Designing an antibody Fv against Schizosaccharomyces pombe protein AF-9 homolog (yaf9)

Target, whose residues carry no prefix: MAPNTRVSKCQISRPILVGNDAKPLTKEEKEKAPTDHTHTWRIFVEGVDGEDISKWVRKVVFKLHDTYNNPTRTIESPPFEVIETGWGEFDIMVRIFFAPEAHEKALTFYHHLKLHPYGPRMEEMKASGGLVESVQYEEIVFNEPFEYTYKLLSQNPIGDGHGLAVESEPDHPFSQQLEQDEADKLDFAIQEVKKTIEMYKQQVQSLQGQKSSTPVE

Starting Fv, with heavy (H:) and light (L:) chains each numbered sequentially: VH: QVQLVQSGAEVKKPGASVKVSCKASGYTFTSYYMNWVRQAPGQGLEWIGVINPSGGSTWLDQKFKDRVTITVDKSTSTAYMELSSLRSEDTAVYYCARSGYTIRVGSGDYFDYWGQGTLVTVSS VL: EIVLTQSPATLSLSPGERATLSCRASQSVDYSGYSYMNWFQQKPGQPPKLLIHDASNRATGVPSRFSGSGSGTDFTLTISSLEPEDFAVYFCQQYSNWPYTFGGGTKVEIK

The predicted pose of the binder on its target:
Amino acid sequence: MAPNTRVSKCQISRPILVGNDAKPLTKEEKEKAPTDHTHTWRIFVEGVDGEDISKWVRKVVFKLHDTYNNPTRTIESPPFEVIETGWGEFDIMVRIFFAPEAHEKALTFYHHLKLHPYGPRMEEMKASGGLVESVQYEEIVFNEPFEYTYKLLSQNPIGDGHGLAVESEPDHPFSQQLEQDEADKLDFAIQEVKKTIEMYKQQVQSLQGQKSSTPVE
Amino acid sequence: QVQLVQSGAEVKKPGASVKVSCKASGYTFTSYYMNWVRQAPGQGLEWIGVINPSGGSTWLDQKFKDRVTITVDKSTSTAYMELSSLRSEDTAVYYCARSGYTIRVGSGDYFDYWGQGTLVTVSS
Amino acid sequence: EIVLTQSPATLSLSPGERATLSCRASQSVDYSGYSYMNWFQQKPGQPPKLLIHDASNRATGVPSRFSGSGSGTDFTLTISSLEPEDFAVYFCQQYSNWPYTFGGGTKVEIK
């Protein structure tokens, strides 16, 4: 019933986190796990500062190492995560599917699962009892979204003052300057979204004045 | 204009390694996934793996069982694929291929630009 | 992994004839109204060239005589009237699930 119309010359962005955490199994947990497993780990996709991404994310598919039973894991509701045990580090495909009303194809990320302390923060991780985090900040861009998606995302702008929890892999050392650079990128993205929304508003006003189009406002 | 230029043909003995390069130009290298695909003579295409050049994250087809390494050098906009412990059945043309815009919704993982291919011949 | 079976293996036709190429997936490649199936053309000594993405969308610069159709497990590439440059090998390729896989190809050759 709704018109199938994209908003031309419009870009809206949203930050997400893609990553894993891990820790060694406790003695009690190891008794319940397969004999050769050493760690529990969690792969996830989540919003920044607790933002609920399920408003526009329908499901997430995680493709695990072939040694896991049913290695293609489909998560259709939040939290978008898989919790497992294991012993090895491997690459995970992460594919994000959007709400049907978005009429968008899936978006794919790849993540190297980290179980062991690494990088510049290795000693901190060891001191925490081997708690490991490897998290990537990603800026997702909806290019010329359908009107439904445009309205949904425009009504839920990126929150002000939120912190970013970002941890790179060992070959991408992370610093306070890098954290500031990521925050600056987010601020820039917010301003670009605002400019895009204003452009769309002007286009809609022009079309309404002409009454030559039937797109829903 | 998008261009992917690969290194020249290689002849190797069984057990050796080969490293094929793919230099990208005409687009933002870190914004698109880079894939490797091979084709044995007279055969179909086989996907090897993919890298996100921004963070270096990879996924490799398990058929290659730790024999393959995919890397990038962001400063030269160049992707690399190294295949070790070569066997005669690894004789193939190896292609790099760009796919999905990593941060763009709806980009899809279809291969829109390909390198010219690099023939790797493994023979004694 | 998803196996793609193309038929026929060889299609011998004359210029001006209609070519119909089939690709069957071992399981559905559809999600949420999209079919994650592509078609490529390959001529000798050249890399593959994207023709059709997502079952039915022509890539930039691809002539309108090429069309794709199908959903689920059954897909078709149609060349409405063969031109001399269309005699080549055609591959289907799925990206619905890992690993990405290609069909064995259909060779379209001059009769």

All structures and outcomes here are computed predictions, untested by experiment.

1. H:Thr58 hydrogen-bonds to Asp91, H:Val105 nestles against Phe98, Val141 and Phe142, L:Tyr34 lies on His103 and Lys105, and L:Asn97 grazes Arg95. Is H:Thr58→Arg + H:Val105→Leu + L:Tyr34→Leu + L:Asn97→Leu predicted to strengthen or weaken binding? It is predicted to weaken it greatly, so the starting design remains the template, the best design so far. The candidate cannot be placed reliably on the target. Disturbing several contacts at once may be responsible, but no single replacement can be blamed.

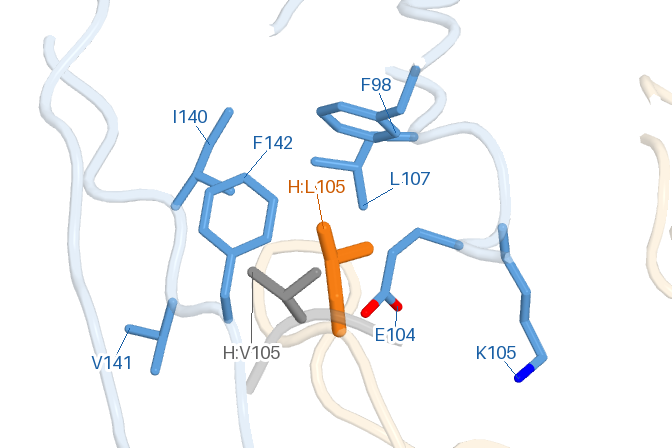
H:Val105→Leu near Phe98, Val141 and Phe142, with the old side chain gray, the new one orange and target residues blue. Here and below, any dashes link polar atoms that lie close in one sampled model; a bond that most other predictions lack is treated as absent in the text.

2. H:Val50 rests on Tyr110, while H:Asn52, H:Gly108 and L:Asn97 only brush Glu138, Lys105 and Arg95, respectively, and H:Gly55 has no steady partner. Does H:Val50→Trp + H:Asn52→Tyr + H:Gly55→Trp + H:Gly108→Arg + L:Asn97→Asp improve complementarity? No, predicted binding worsens sharply, and the template stays. No dependable pose emerges. Three new aromatic side chains may crowd CDR-H2, and arginine may be repelled by Lys105.

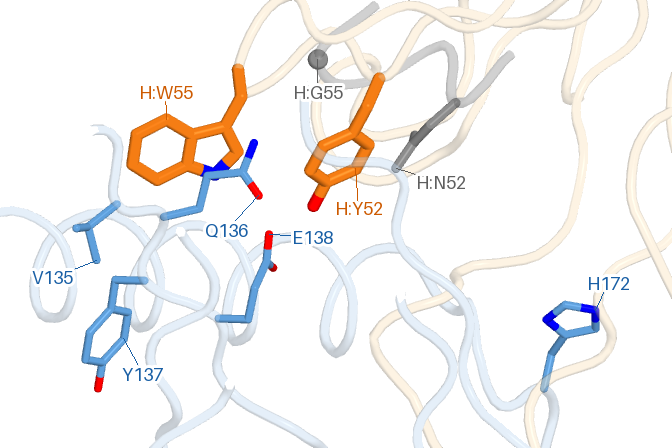
H:Gly55→Trp + H:Asn52→Tyr, with Gln136, Tyr137 and Glu138.

3. Which way does affinity move with H:Gly55→Arg + L:Asp30→Glu + L:Ser32→Asn + L:Gly33→Asp + L:Asn97→Asp, when the old residues offer only the light touch of L:Asn97 on Arg95? Far upward in the prediction, and this candidate becomes the template. In a shifted pose, H:Arg55 forms a salt bridge with Glu138 and hydrogen-bonds to the Tyr137 backbone, while L:Asp97 pairs with Lys63. L:Asn32 bonds to the Phe98 backbone and leans on Pro100, L:Asp33 bonds to His103, and L:Glu30 stays free. The unchanged L:Trp98 also gains contacts with Thr108 and Tyr110. Matching charges and new hydrogen bonds probably explain the gain, though the credit belongs to the group.

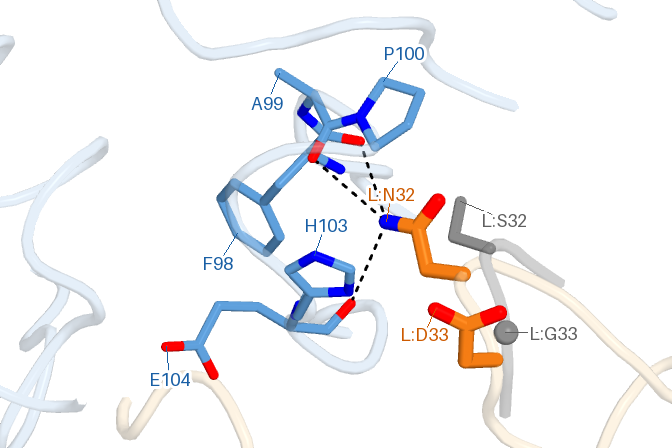
L:Ser32→Asn + L:Gly33→Asp, with Phe98, Pro100 and His103.

4. H:Arg104 lies against Asn143, and H:Tyr110 skims Lys105. Is H:Arg104→Thr + H:Tyr110→Gly expected to strengthen or weaken binding? Neither; predicted binding stays about the same, and the template is kept. The pose shifts, H:Thr104 meets Val141 and hydrogen-bonds to Gln210, and H:Gly110 has no lasting contact. The gains may be offset by H:Gln62 losing His65 and H:Val105 losing its packing against Val141.

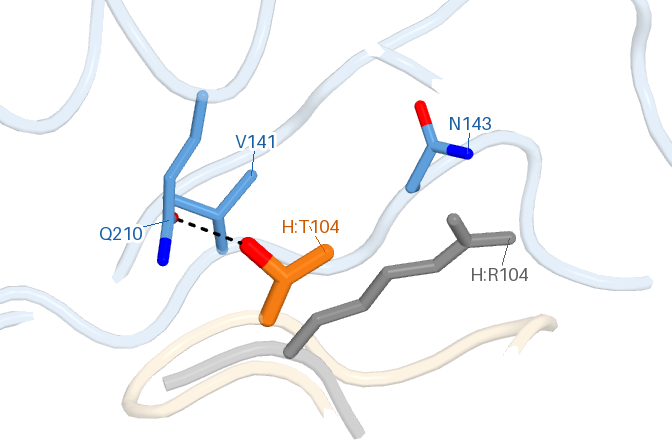
H:Arg104→Thr, with Val141, Asn143 and Gln210.

5. H:Thr58 now only grazes Asp91 and Tyr110, H:Arg104 touches Asn143, and H:Val105 sits against Phe98 and Phe142. Does H:Thr58→Lys + H:Arg104→Leu + H:Val105→Ser improve the fit? No, modelled binding is essentially unchanged, and the template stands. H:Lys58 remains peripheral. As the pose shifts, H:Leu104 settles among Phe98, Leu107, Ile140 and Phe142 and makes backbone hydrogen bonds with Val141 and Asn143, while H:Ser105 bonds to Arg6 and Glu104. Leucine appears to inherit valine's job, keeping this hydrophobic patch covered.

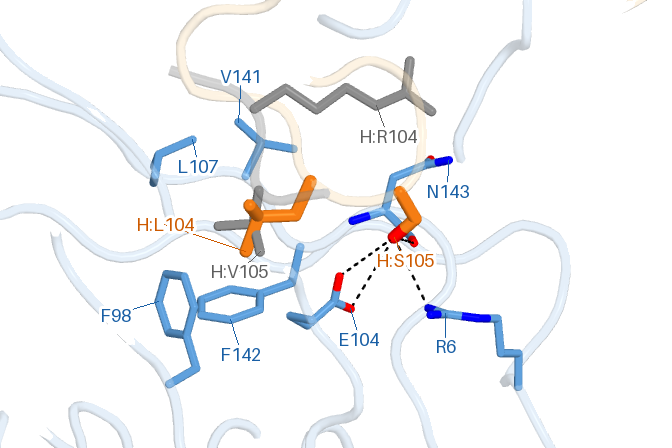
H:Arg104→Leu + H:Val105→Ser, with Arg6, Phe98, Glu104 and Phe142.

6. The framework residue H:Gln62 hydrogen-bonds to His65, and H:Gly108 scarcely reaches Lys105. Where does affinity go with H:Gln62→Arg + H:Gly108→Asp? Predicted affinity goes down, so the template is retained. H:Arg62 forms a salt bridge with Asp66, and H:Asp108 forms one with Lys105. However, H:Ser57 loses both its hydrogen bond and its packing with Tyr110, and H:Trp59 leaves Met93. The new charges suit their partners, so the cost may lie in these CDR-H2 losses.

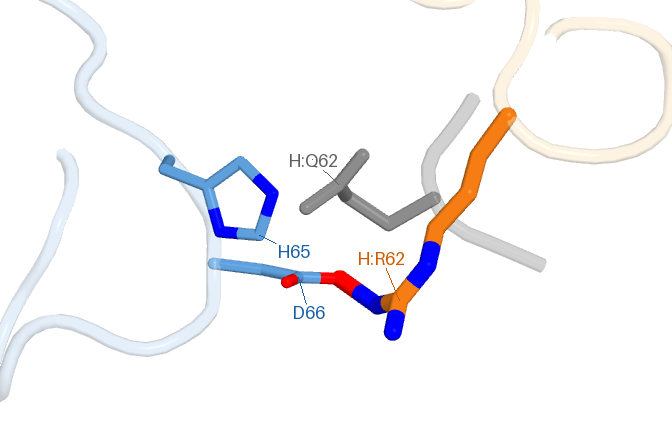
H:Gln62→Arg, with His65 and Asp66.

7. With H:Gln62 still on His65 and H:Arg104 on Asn143, is H:Gln62→Arg + H:Arg104→Thr predicted to strengthen or weaken binding? It is predicted to strengthen it slightly, and both replacements enter the template. H:Arg62 again pairs with Asp66, and H:Thr104 rests on Val141. H:Ser57 loses its packing against Tyr110 but keeps the hydrogen bond. The salt bridge may help, as may a branched threonine beside a target strand, but each has also appeared in a candidate that brought no gain.

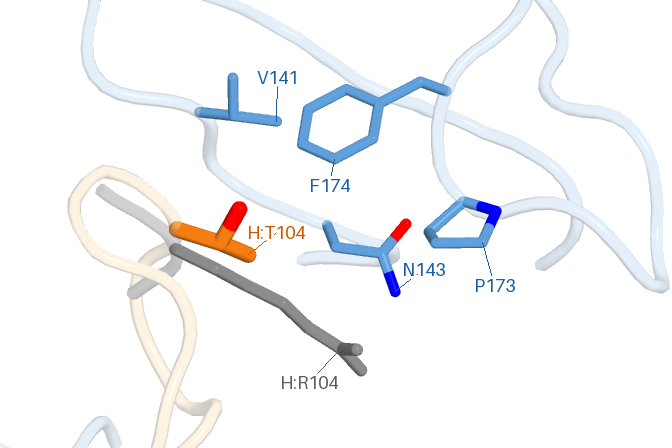
H:Arg104→Thr, with Val141, Asn143 and Phe174.

8. H:Thr58 brushes Asp91, H:Trp59 covers Met93 and Tyr110, and L:Tyr34 and L:Tyr36 hydrogen-bond to the backbones of His103 and Ala106, respectively. Does H:Thr58→Lys + H:Trp59→Val + L:Tyr34→Asn + L:Tyr36→Phe improve complementarity? No, computed binding is much worse, and the candidate is dropped. H:Lys58 adds little, H:Val59 reaches Tyr110 but not Met93, and L:Asn34 merely grazes Glu104. L:Phe36 lies on Phe97 and Ala106 but lacks the bonding hydroxyl. Lost aromatic surface and hydrogen bonds are the likely causes, although their shares cannot be separated.

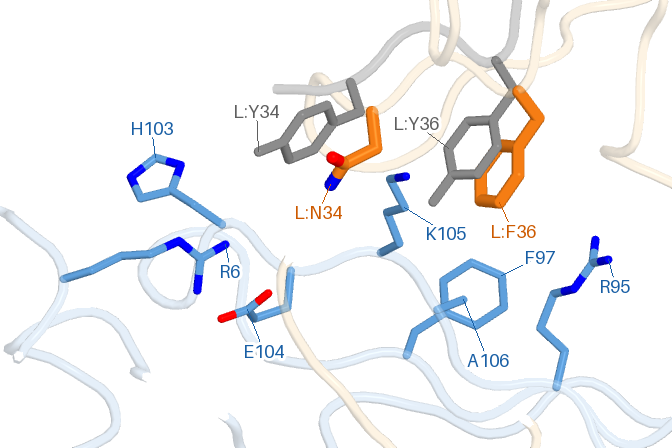
L:Tyr36→Phe + L:Tyr34→Asn, with Phe97, His103, Glu104 and Ala106.

9. In CDR-H3, H:Ser99 and H:Gly100 have no steady partners, H:Gly108 skims Lys105, and H:Asp109 skims Arg95 and Thr108. Which way does affinity move with H:Ser99→Gly + H:Gly100→Glu + H:Gly108→Asp + H:Asp109→Tyr? Upward, by prediction, making this the new template. H:Asp108 forms a salt bridge with Lys105, H:Glu100 just reaches Thr108, and H:Gly99 and H:Tyr109 make no stable contact. H:Val105 gains packing with Leu107 and a backbone hydrogen bond with Asn143, and H:Ser57 settles back onto Tyr110. The benefit could come from the charge pair, a better-seated loop, or both.

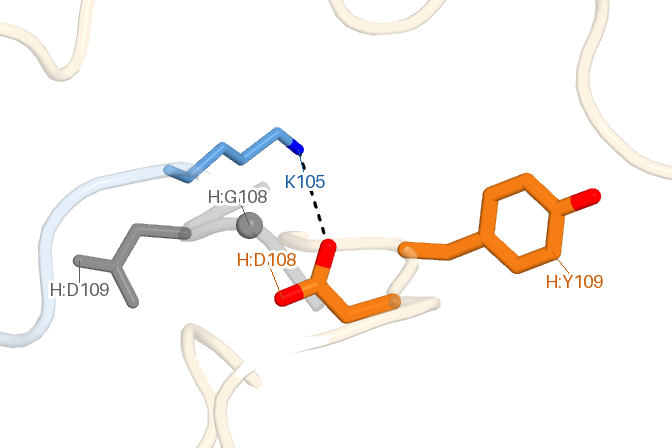
H:Gly108→Asp + H:Asp109→Tyr, with Lys105.

10. Given that H:Asp108 pairs with Lys105 and H:Tyr109 has no partner, is H:Asp108→Ser + H:Tyr109→Asp expected to strengthen or weaken binding? Neither; predicted binding holds about level, and the template stays. H:Ser108 only brushes Lys105, and H:Asp109 remains unengaged. The salt bridge thus seems dispensable, which hints that the previous gain owes something to H:Gly99 and H:Glu100 shaping the loop.

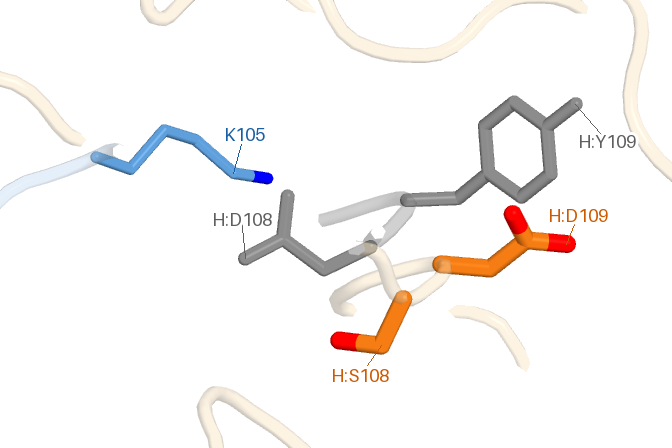
H:Asp108→Ser + H:Tyr109→Asp, with Lys105.

11. H:Tyr110 makes only glancing contact with Lys105. Does H:Tyr110→Thr improve the fit? No, predicted binding is about the same, and the template is kept. Threonine touches Lys105 just as lightly, suggesting that the ring contributes little. Contacts appearing elsewhere, including a salt bridge from H:Lys19 to Glu217, bring no evident benefit.

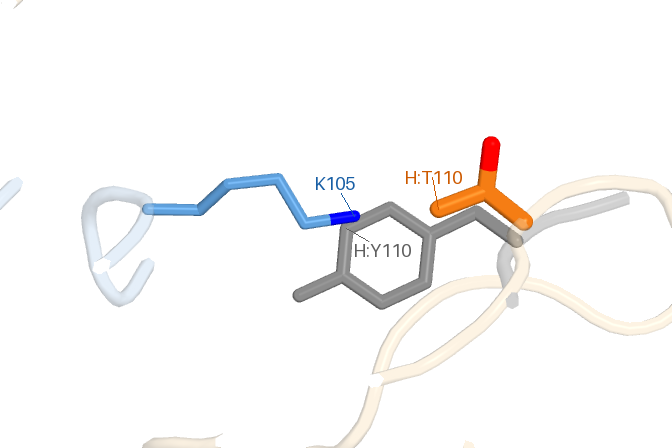
H:Tyr110→Thr, with Lys105.

12. H:Tyr110 grazes Lys105, H:Tyr113 has no steady contact, and L:Asn32 bonds to the Phe98 backbone while leaning on Pro100. Where does affinity go with H:Tyr110→Ala + H:Tyr113→Ile + L:Asn32→Thr? Nowhere; computed affinity stays put, as does the template. Neither new heavy-chain residue engages the target, and L:Thr32 keeps Pro100 but loses the hydrogen bond. H:Arg62 also loses its salt bridge, while a bond from L:Asp33 to His103 returns and may compensate.

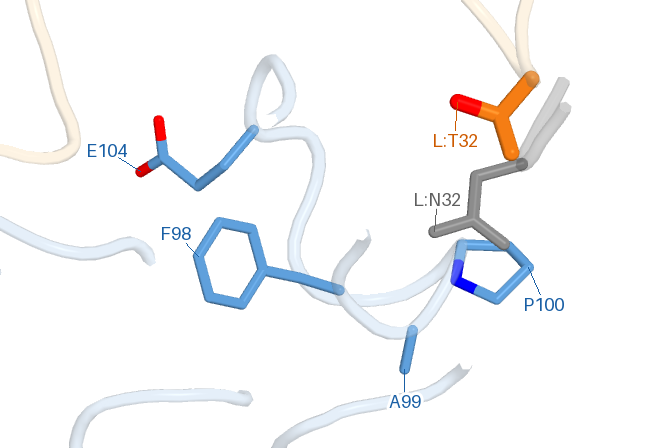
L:Asn32→Thr, with Phe98 and Pro100.

13. H:Gly106 hardly reaches Arg6, Glu104 and Asn143. Is H:Gly106→Met predicted to strengthen or weaken binding? Neither; the prediction changes little, and the template stands. Methionine lies against Arg6 and Asn143, but H:Val105 loses Leu107, and L:Asn32 and L:Tyr34 lose their hydrogen bonds to the target backbone. The larger side chain seems to trade one set of contacts for another.

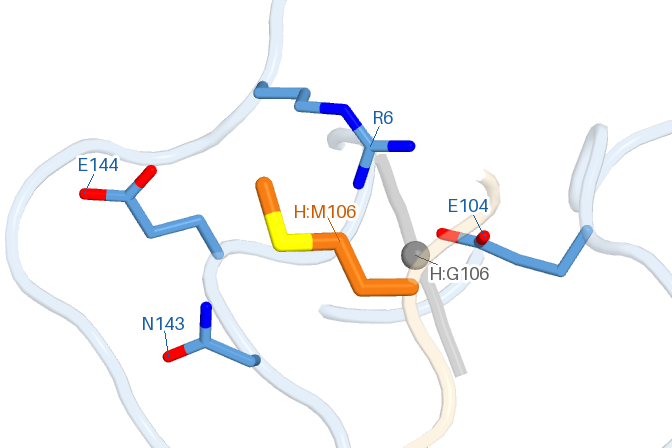
H:Gly106→Met, with Arg6, Glu104 and Asn143.

14. H:Tyr110 brushes Lys105, while H:Phe111 and H:Tyr113 have no lasting target contact. Does H:Tyr110→Gly + H:Phe111→Met + H:Tyr113→Val improve complementarity? No, modelled binding is much the same, and the template remains. None of the new residues engages the target, which probably explains the tolerance. Elsewhere, H:Arg55 gains bonds to Gln136 and Glu182, perhaps balancing L:Tyr34's loss of His103 and Glu104.

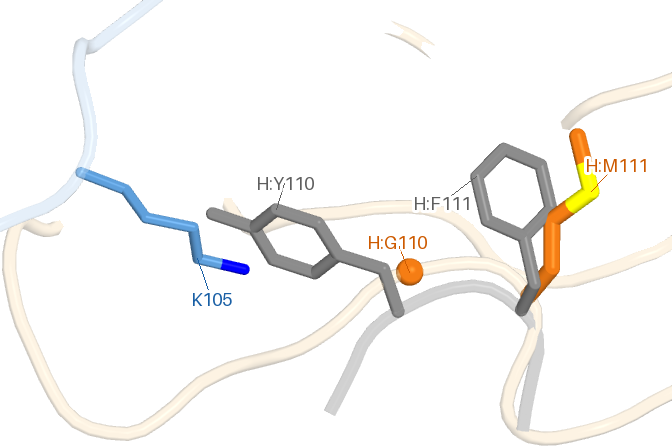
H:Tyr110→Gly + H:Phe111→Met, with Lys105.

The best design overall is candidate 9, which also carries the replacements of candidates 3 and 7 and is predicted to bind far better than the start. Its sequence is: VH: QVQLVQSGAEVKKPGASVKVSCKASGYTFTSYYMNWVRQAPGQGLEWIGVINPSRGSTWLDRKFKDRVTITVDKSTSTAYMELSSLRSEDTAVYYCARGEYTITVGSDYYFDYWGQGTLVTVSS VL: EIVLTQSPATLSLSPGERATLSCRASQSVEYNDYSYMNWFQQKPGQPPKLLIHDASNRATGVPSRFSGSGSGTDFTLTISSLEPEDFAVYFCQQYSDWPYTFGGGTKVEIK

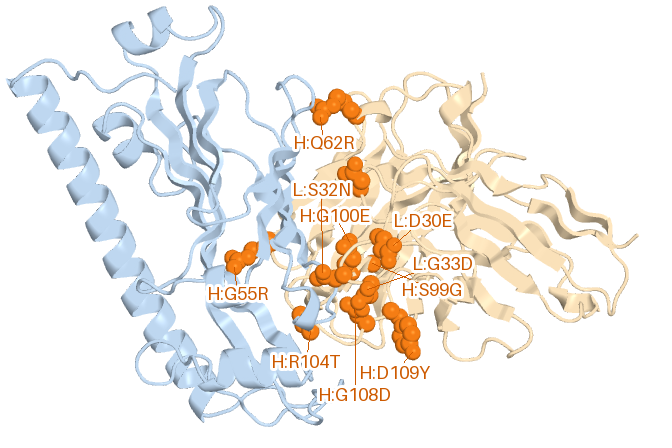
The final complex, with the target pale blue, the binder pale orange and side chains that differ from the start as orange spheres.

What does this target want from a binder? The predictions favor an aliphatic CDR-H3 side chain, here H:Val105, against Phe98, Leu107 and Phe142, with the loop backbone bonded to Val141 and Asn143. They favor aromatics over the strands bearing Met93 and Tyr110, supplied by H:Tyr33, H:Trp59 and L:Trp98, and tyrosines at L:34 and L:36 that bond to the backbone of the His103–Ala106 loop. L:Asp54 pairs with Lys105, and CDR-L3 hydrogen-bonds to Arg95.

Around this core, the largest predicted gain comes from a group that includes arginine at H:55 facing Glu138, aspartate at L:97 facing Lys63, and small polar residues near Pro100 and His103. The salt bridges from H:Arg62 and H:Asp108 appear optional, and H:110, H:111 and H:113 tolerate smaller side chains. On the evidence of combined replacements, the predictions disfavor crowding CDR-H2 with extra aromatics, stripping down H:Trp59 and the CDR-L1 tyrosines together, and adding charge pairs at the expense of contacts with target Met93 and Tyr110.